# Mutating an antibody against an archaeal DUF86 protein

The surface covered by this antibody Fv is mostly helical and includes both ends of the target chain, a DUF86 domain-containing protein from Archaea. It mixes charged side chains with nonpolar patches and exposed backbone. All structures and binding effects here are predictions from modelled interfaces, not measurements.

Target sequence: MQKSYEVLDKIKELRNLSNEIEKRLEKDGLSITNIPKEQLFNHNIKNIIGAMEGLLRNEPQERHVIRLEKEIPDAYNNINKIKESAPGRLNSVHLDNIKDLVTFLEKAYPRL

Starting antibody: VH: EVKLVESGGGLVQPGGSLRLSCATSGFTISNYLMAWVRQPPGKALEWLAFISSKFYGSTTDYSASVKGRFTISRDNSQSILYLQMNTLRAEDSATYYCARSLGWPYYLLYWGQGTLVTVSA VL: QVLMTQTPLSLPVSLGDQASISCRSSQSLLNEYGRNLLEWYLQKPGQSPKLLIYKASNRASGVPDRFSGSGSGTDFTLKISRVEAEDLGVYYCFQTLTTPYTFGGGTKLEIK

Backbone model:
Amino acid sequence: MQKSYEVLDKIKELRNLSNEIEKRLEKDGLSITNIPKEQLFNHNIKNIIGAMEGLLRNEPQERHVIRLEKEIPDAYNNINKIKESAPGRLNSVHLDNIKDLVTFLEKAYPRL
Amino acid sequence: EVKLVESGGGLVQPGGSLRLSCATSGFTISNYLMAWVRQPPGKALEWLAFISSKFYGSTTDYSASVKGRFTISRDNSQSILYLQMNTLRAEDSATYYCARSLGWPYYLLYWGQGTLVTVSA
Amino acid sequence: QVLMTQTPLSLPVSLGDQASISCRSSQSLLNEYGRNLLEWYLQKPGQSPKLLIYKASNRASGVPDRFSGSGSGTDFTLKISRVEAEDLGVYYCFQTLTTPYTFGGGTKLEIK
């Protein structure tokens, strides 16, 4: 399925960005003021990835849909909070790329 | 937990109007696609309309049988879904159900118990 | 407009029998991800409909495994491996590929 491969590629991109966040947080992980929101955001992203993978595997969808209905709005809110709280550990281009990927997945998951 | 209760059904004359209400609890109504489905006595189910979640722009669509006569809407502050029915006809006589999706597009997992509308001279 | 044709209109069974209900659509129900947007509902006497199957073959939460859905494109089947008294009622197929969304005419499962 060409469309399914497109979703898999977007998940791979999102996972790579999430891994970059983890590496940056581990390297800089002593800043107490920034760790909770960036770490919460990264857990939020990993939860989106896990639910999307479950839908692609045609797992029973109810728990994955319920998860996405919560996690996707939370991701948008977290991106906004990180952007508003001043230049942080994550640059604006990185956050914009994550937002674009989440937006793509938001439109795709109901059709999986 | 999730609860839907329809009301507002009754007897109405042909050409008349009626507004059905679907009181909801246990969820934020604007986060979900909501639908109206009807069933004439002894007949098959007929999908009538949906209103999409706020995340998809709260867009609406209708079956051909009611388009232009019926309007789906919701009041997010009161958690009520509405069906405004105008220019009623005898063939609109049915039990009317409201339903909530599990997600996009339309797995109608939660249904109300229905409200009866009878259009008769 | 997608026409949904169910057969048979009435299916008399003895308890413990296997039952098989057919639904045929006037056009393919496959979406861009290769999912069949076909649902099965049961309406027991005097009750609201209940979702049994979504995407042709996925059981909704709490639905016994004696219910199975199969088929693709335009041809779909709901099977009940061992009919119980609680399974009696009218079964409807429902397509959500394109508006207007359409139910089949129903199949009444009843005791011989």
């Amino acid at each position: 399925m060409q469309k399914s491969y497109e979703v898999l590629d977007k998940i791979k991109e999102l996972r790579n960005l999430s891994n970059e966040i983890e590496k940056r947080l581990e390297k800089d992980g002593l800043s107490i003021t920034n760790i909770p929101k960036e770490q919460l955001f990264n857990h939020n992203i990993k939860n989106i990835i896990g639910a999307m993978e479950g839908l692609l595997r045609n797992e029973p969808q109810e728990r994955h849909v319920i998860r996405l209905e919560k996690e996707i709005p939370d991701a948008y809110n977290n991106i906004n909070k990180i952007k508003e709280s001043a230049p942080g550990r994550l640059n604006s281009v990185h956050l914009d790329n994550i937002k674009d990927l989440v937006t793509f997945l938001e439109k795709a998951y109901p059709r999986l | 937990e999730v609860k839907l209760v329809e009301s507002g059904g009754g007897l109405v004359q042909p050409g008349g109007s009626l507004r059905l209400s679907c009181a909801t609890s246990g969820f934020t109504i604007s986060n979900y696609l909501m639908a109206w489905v009807r069933q004439p006595p002894g007949k098959a189910l007929e999908w009538l309309a949906f209103i999409s979640s706020k995340f998809y722009g709260s867009t609406t669509d209708y079956s051909a049988s009611v388009k232009g006569r019926f309007t789906i809407s919701r009041d997010n502050s009161q958690s009520i879904l509405y069906l405004q029915m105008n220019t009623l006809r005898a063939e609109d006589s049915a039990t009317y159900y409201c339903a909530r999706s599990l997600g996009w597009p339309y797995y109608l997992l939660y249904w109300g118990q229905g409200t009866l509308v009878t259009v008769s001279a | 407009q997608v026409l949904m044709t169910q057969t048979p209109l009435s299916l008399p069974v003895s308890l413990g029998d296997q039952a098989s209900i057919s639904c045929r659509s006037s056009q393919s129900l496959l979406n861009e991800y290769g999912r069949n947007l076909l649902e099965w509902y049961l309406q027991k006497p005097g009750q609201s409909p209940k979702l049994l199957i979504y995407k042709a073959s996925n059981r909704a939460s709490g639905v016994p495994d004696r219910f199975s859905g199969s088929g693709s494109g335009t041809d779909f089947t709901l099977k009940i491996s061992r009919v119980e008294a609680e399974d009696l009622g009218v079964y409807y197929c429902f397509q959500t590929l394109t508006t207007p969304y359409t139910f089949g005419g129903g199949t009444k499962l009843e005791i011989k």

The prefixes H: and L: mark the antibody's heavy and light chains, and residues without a prefix belong to the target. Numbering is sequential along each chain, not by an antibody scheme.

Initially, the heavy chain lies over E62, V65, I66, E69, P73, E106 and P110. The light chain covers K3, V7, the stretch from L55 to E62, and the terminal R111 and L112. Each candidate is compared with the parent sequence, the best design so far.

## 1. L:Y54W + L:K55G

This pair is predicted to impair binding severely. In the parent sequence, framework residue L:Y54 rests against Q61 and hydrogen-bonds to its backbone. Its CDR-L2 neighbour L:K55 bonds to Q61 and to the backbone of L112, while also lying against that leucine.

The candidate has no reliable modelled pose. Tryptophan lacks tyrosine's hydroxyl and glycine has no side chain, so lost polar contacts are a plausible cause, though either mutation could be responsible.

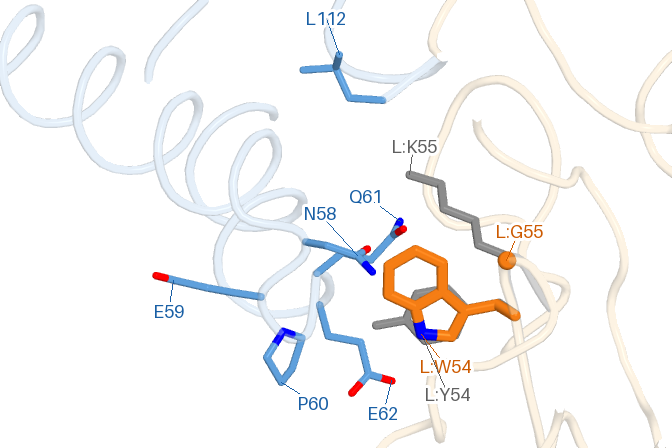
L:Y54W + L:K55G near Q61 and L112, overlaid on the parent's pose, with old side chains gray, new ones orange and target residues blue. In every panel, a dashed line is a polar contact in that particular model; the text counts only contacts that most of the models share.

## 2. H:Y32R + L:Y33D

The candidate comes out far behind in the prediction. H:Y32 in CDR-H1 originally leans on E69, while L:Y33 in CDR-L1 spans K3, V7, R111 and L112.

Arginine near a glutamate and aspartate near basic residues look complementary, yet no dependable pose emerges. Aspartate probably cannot replace a ring that covers nonpolar surface from both ends of the target, although the heavy-chain mutation may also contribute.

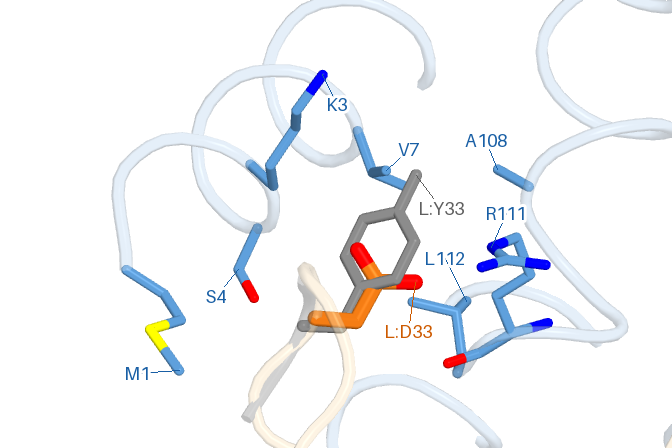
L:Y33D overlaid on the parent's pose, near K3, V7, R111 and L112.

## 3. H:G103E + L:Y33I

Here the model predicts a large impairment of binding. H:G103 in CDR-H3 only grazes V65 and E69 in the parent sequence, and the candidate again cannot be placed with confidence.

Glutamate may be repelled by E69. Isoleucine keeps L:33 nonpolar but lacks the reach and flat face of tyrosine. Both candidates that remove this ring fare badly, which suggests that it matters, though each carries another mutation.

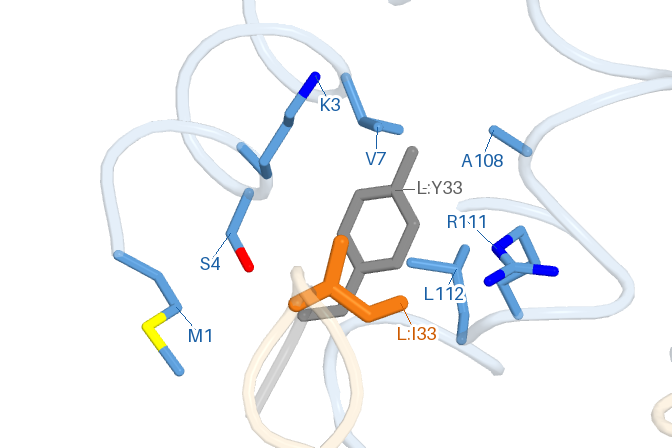
L:Y33I overlaid on the parent's pose, beside K3, V7, R111 and L112.

## 4. H:G103I

Predicted binding is essentially unchanged. Where glycine makes only glancing contact, isoleucine settles against V65, Y109 and P110. Elsewhere, the backbone of L:S61 loses its hydrogen bond to E62.

There is evidently room for a side chain at H:103, so bulk alone is unlikely to explain candidate 3. The added contact brings no net benefit, however, and glycine stays.

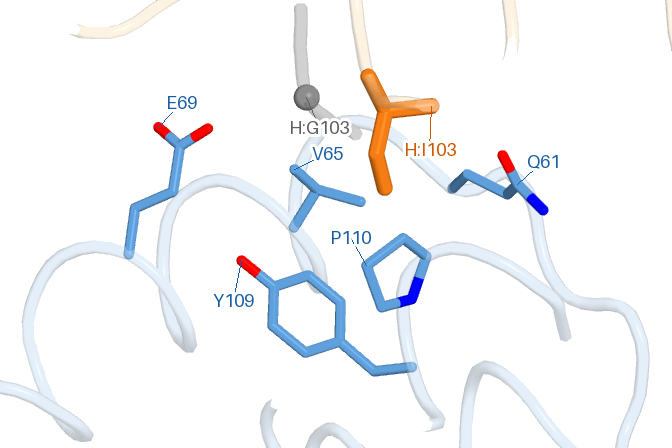
H:G103I among V65, Y109 and P110.

## 5. L:Y54V + L:S61T

This candidate comes out level with the parent sequence in the prediction. Valine loses the tyrosine's bond to the Q61 backbone and hardly reaches that residue. In CDR-L2, L:T61 keeps the backbone hydrogen bond to E62 and adds a side-chain bond, while the H:G103 backbone gains one to E69.

Gains may offset losses, or L:Y54 may be dispensable. The latter would point toward L:K55G or the bulky tryptophan as the trouble in candidate 1. Neither mutation is kept.

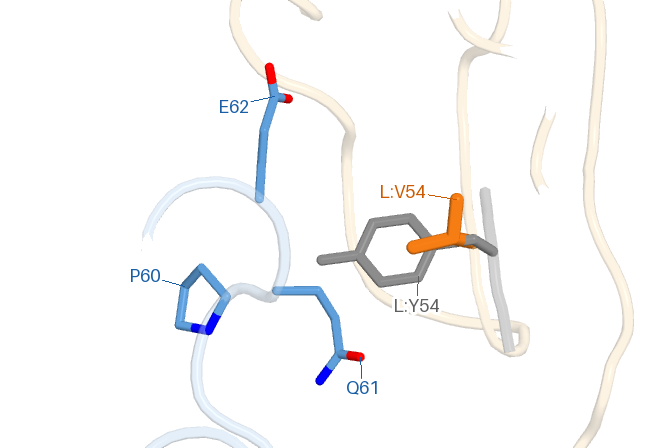
L:Y54V beside P60, Q61 and E62.

## 6. H:Y32H + H:Y106N

Together, these mutations are predicted to improve binding. Histidine touches E69 more lightly than H:Y32 does. In CDR-H3, H:Y106 has no consistent target contact, and asparagine merely brushes Q61. The L:S61 backbone bond to E62 disappears.

These contacts do not explain the gain. Smaller polar residues may let the loops sit more comfortably, but their separate contributions are unknown. Both mutations enter the parent sequence.

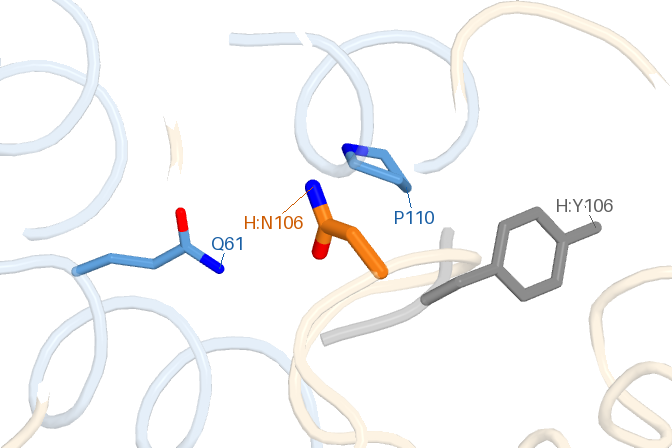
H:Y106N near Q61 and P110.

## 7. H:Y107W + L:E32D

The pair comes out behind in the prediction. H:Y107 in CDR-H3 now only skims Q61 and E62, whereas tryptophan lies against V65. In CDR-L1, L:E32 contacts K3 and R111 and forms a salt bridge with R111. The shorter aspartate pairs with K3 and lets go of R111.

H:F55 gains contact with Y76 and L:S61 regains its bond to E62, but L:R35, L:K55 and L:N58 lose hydrogen bonds to L56, L112 and N58, respectively. A loosened light-chain grip may outweigh the gains, and the parent sequence stands.

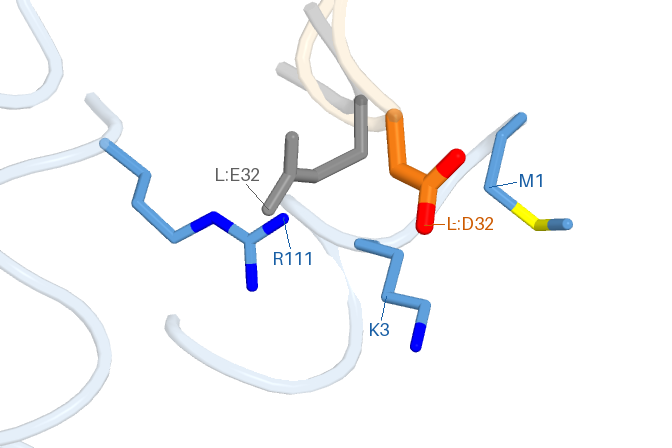
L:E32D near K3 and R111.

## 8. H:Y56L

This single CDR-H2 mutation is predicted to improve binding. Tyrosine lies along E106 and K107 and hydrogen-bonds to the E106 backbone. Leucine gives up that bond but still touches both residues, whose side chains have nonpolar stems.

Nearby, H:S53 gains a hydrogen bond to E106, H:F55 reaches Y76, and H:N31 meets P73. Some contacts go, including H:L102 with E62 and light-chain bonds to the L56 and Q61 backbones. The smaller residue plausibly lets its neighbours seat better, and H:L56 is carried forward.

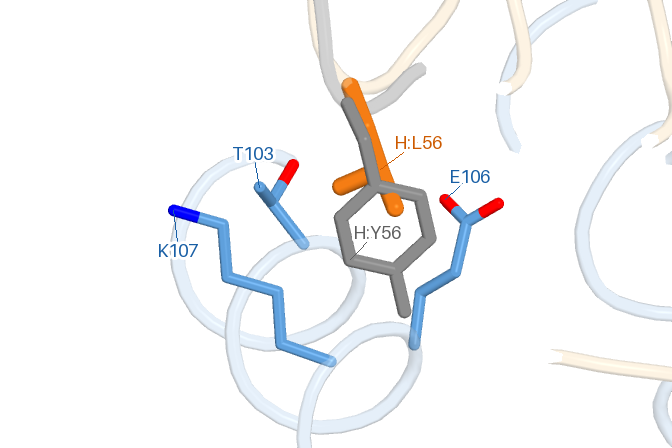
H:Y56L beside T103, E106 and K107, with the earlier binder overlaid on the new pose.

## 9. H:S53A + H:L102V

The prediction puts this candidate far behind. Alanine removes the hydroxyl through which H:S53 bonds to E106. In CDR-H3, H:L102 covers V65, I66 and E69, but the shorter valine retains only V65.

The light chain also loses contacts with N58 and R111, despite regaining a bond to Q61. Either the missing hydrogen bond or the thinner hydrophobic contact could drive the decline, and neither mutation is retained.

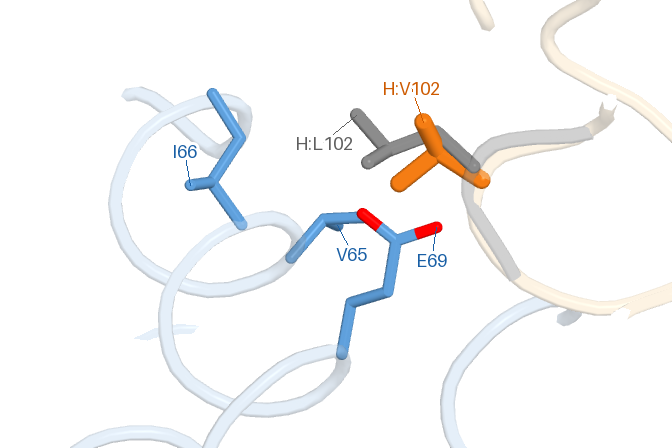
H:L102V facing V65, I66 and E69.

## 10. H:L56G + H:L102V

Binding is predicted to be strongly impaired. Glycine loses K107 and scarcely meets E106, while valine holds V65 and I66 but misses E69. The contacts gained by H:N31, H:S53 and H:F55 in candidate 8 all vanish, and new ones with E69, R111 and L112 do not compensate.

H:56 therefore seems to need some bulk, even though leucine outperforms tyrosine. H:L102V is also suspect, appearing in both of these large setbacks, though never alone. The parent sequence keeps both leucines.

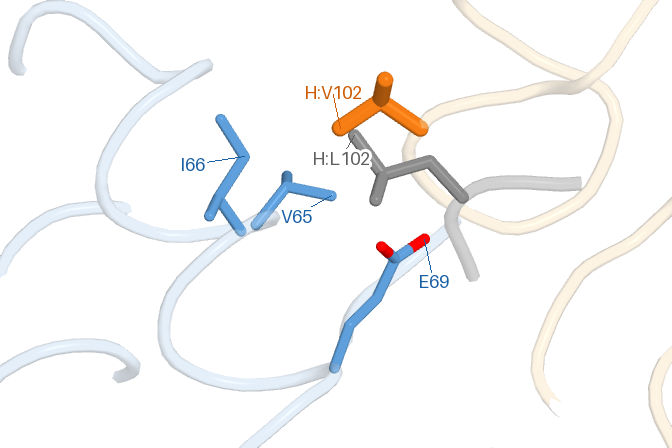
H:L102V, here accompanying H:L56G, against V65, I66 and E69.

## 11. H:W104Y + L:L37F

These mutations are predicted to impair binding. H:W104 in CDR-H3 rests on P110, and tyrosine adds V65. L:L37 in CDR-L1 touches R111, and phenylalanine adds P110.

Meanwhile, H:Y107 loses V65, and L:R35 loses both its contact with N58 and its bond to the L55 backbone. The rings converging on P110 may displace useful neighbours, so more contact at the mutated sites need not mean a better interface. The candidate is dropped.

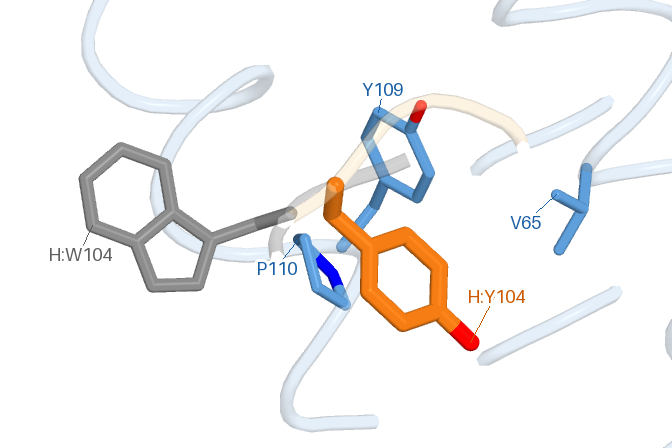
H:W104Y near V65, Y109 and P110.

## 12. H:R100K + H:W104S

This combination comes out ahead in the prediction. Lysine preserves the salt bridge from H:100, in CDR-H3, to E69. Serine still touches P110, despite being much smaller than tryptophan. L:R35 loses some contact with N58, and L:Y54 with E62.

No new contact accounts for the improvement. Relief of crowding near P110 would fit this result and candidate 11, but lysine may equally be responsible. Both mutations join the parent sequence.

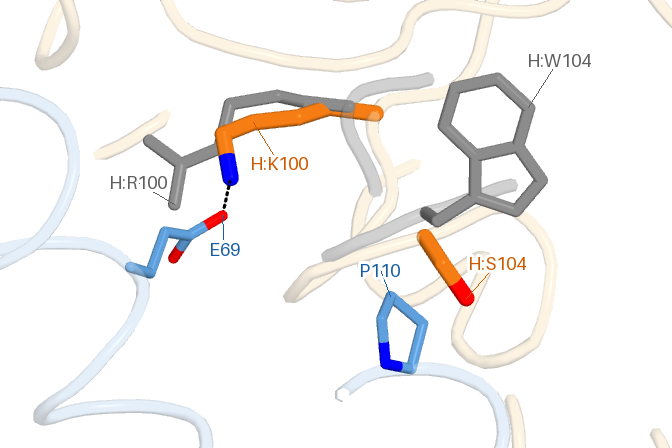
H:R100K + H:W104S with E69 and P110.

## 13. H:F55Y + L:R35K

The prediction shows no appreciable change. In CDR-H2, tyrosine keeps the phenylalanine's contacts with P73 and Y76 and adds a hydrogen bond to N77. In CDR-L1, lysine retains the arginine's bonds to N58 and the L112 backbone but loses the one to the L55 backbone. H:P105 also comes to touch P110.

These conservative substitutions preserve most of the chemistry, and their effects may cancel. The parent sequence is unchanged.

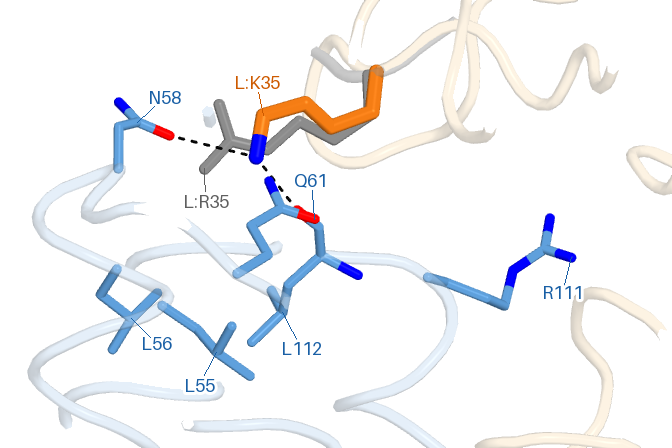
L:R35K near L55, N58 and L112.

## 14. H:P105R + L:L97Y

A large impairment of binding is predicted. H:P105 has no persistent target contact, whereas arginine reaches P110. In CDR-L3, L:97 bonds to R111 through its backbone with either side chain. H:Y107 loses V65, and L:K55 loses its bond to the P110 backbone.

These modest changes hardly explain so large a drop. Proline may hold CDR-H3 in shape, or the larger side chains may crowd the interface. Both mutations are discarded.

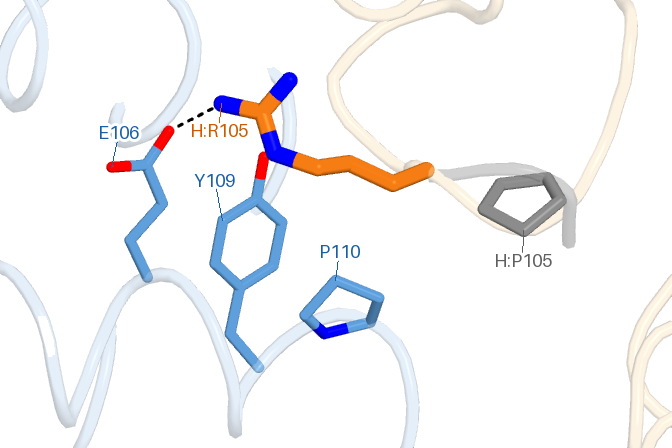
H:P105R near E106, Y109 and P110.

## 15. H:F55Y + H:K100R

The candidate falls behind the parent sequence in the prediction. This time H:Y55 touches Y76 but loses P73 and makes no bond to N77. Arginine keeps the E69 salt bridge, but nearby H:L102 loses I66, while L:S61 gains a bond to E62.

Because H:F55Y is tolerated in candidate 13, suspicion falls on arginine. That remains an inference, since the tyrosine also sits differently here. Neither mutation is adopted.

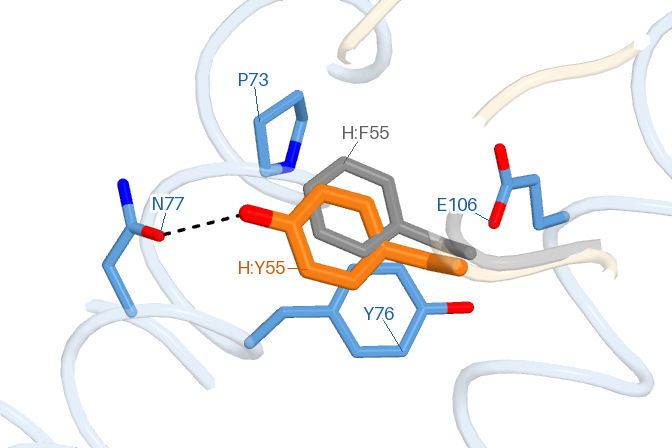
H:F55Y near P73, Y76 and N77.

## The resulting design

Candidate 12 is the best overall and comes out far ahead of the starting antibody in the prediction. It carries H:Y32H + H:Y56L + H:R100K + H:W104S + H:Y106N, with the light chain unchanged.

Final sequence: VH: EVKLVESGGGLVQPGGSLRLSCATSGFTISNHLMAWVRQPPGKALEWLAFISSKFLGSTTDYSASVKGRFTISRDNSQSILYLQMNTLRAEDSATYYCAKSLGSPNYLLYWGQGTLVTVSA VL: QVLMTQTPLSLPVSLGDQASISCRSSQSLLNEYGRNLLEWYLQKPGQSPKLLIYKASNRASGVPDRFSGSGSGTDFTLKISRVEAEDLGVYYCFQTLTTPYTFGGGTKLEIK

In its modelled interface, which is moderately confident, H:H32 hydrogen-bonds to E69 and H:N106 to the P110 backbone. Neither bond is seen when those mutations first appear.

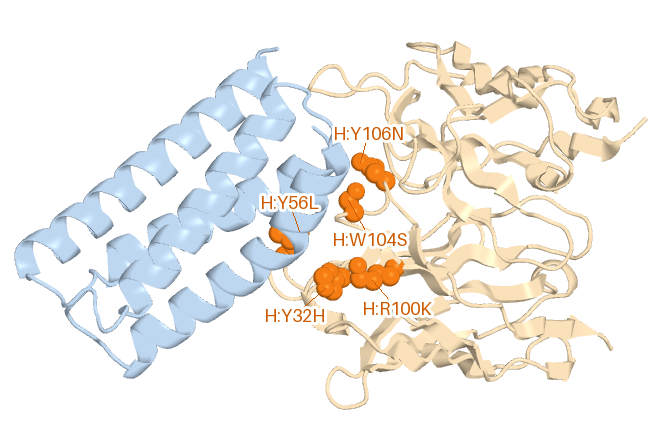
The final complex, with the target pale blue, the binder pale orange and side chains that differ from the start shown as orange spheres.

## What this target wants from a binder

On the light chain, the predictions favor keeping the ring of L:Y33 across K3, V7, R111 and L112, with L:E32 long enough to reach R111. Basic hydrogen-bond donors at L:35 and L:55 suit N58, Q61 and the exposed backbone near the target's C-terminus.

On the heavy chain, they favor H:L102 over V65 and I66, with H:K100 and H:H32 as partners for E69. An aromatic ring at H:55 suits P73 and Y76, while the H:S53 hydroxyl and the medium-sized H:L56 suit E106 and K107. Near P110, the preferred design has small polar residues at H:104 and H:106 and retains H:P105.

The predictions argue against replacing L:Y33, stripping H:56 or L:55 to glycine, shortening H:L102, or adding bulk around P110 at H:105 and L:37. Most of this evidence comes from paired mutations, and H:Y56L is the only predicted gain traced to a single change.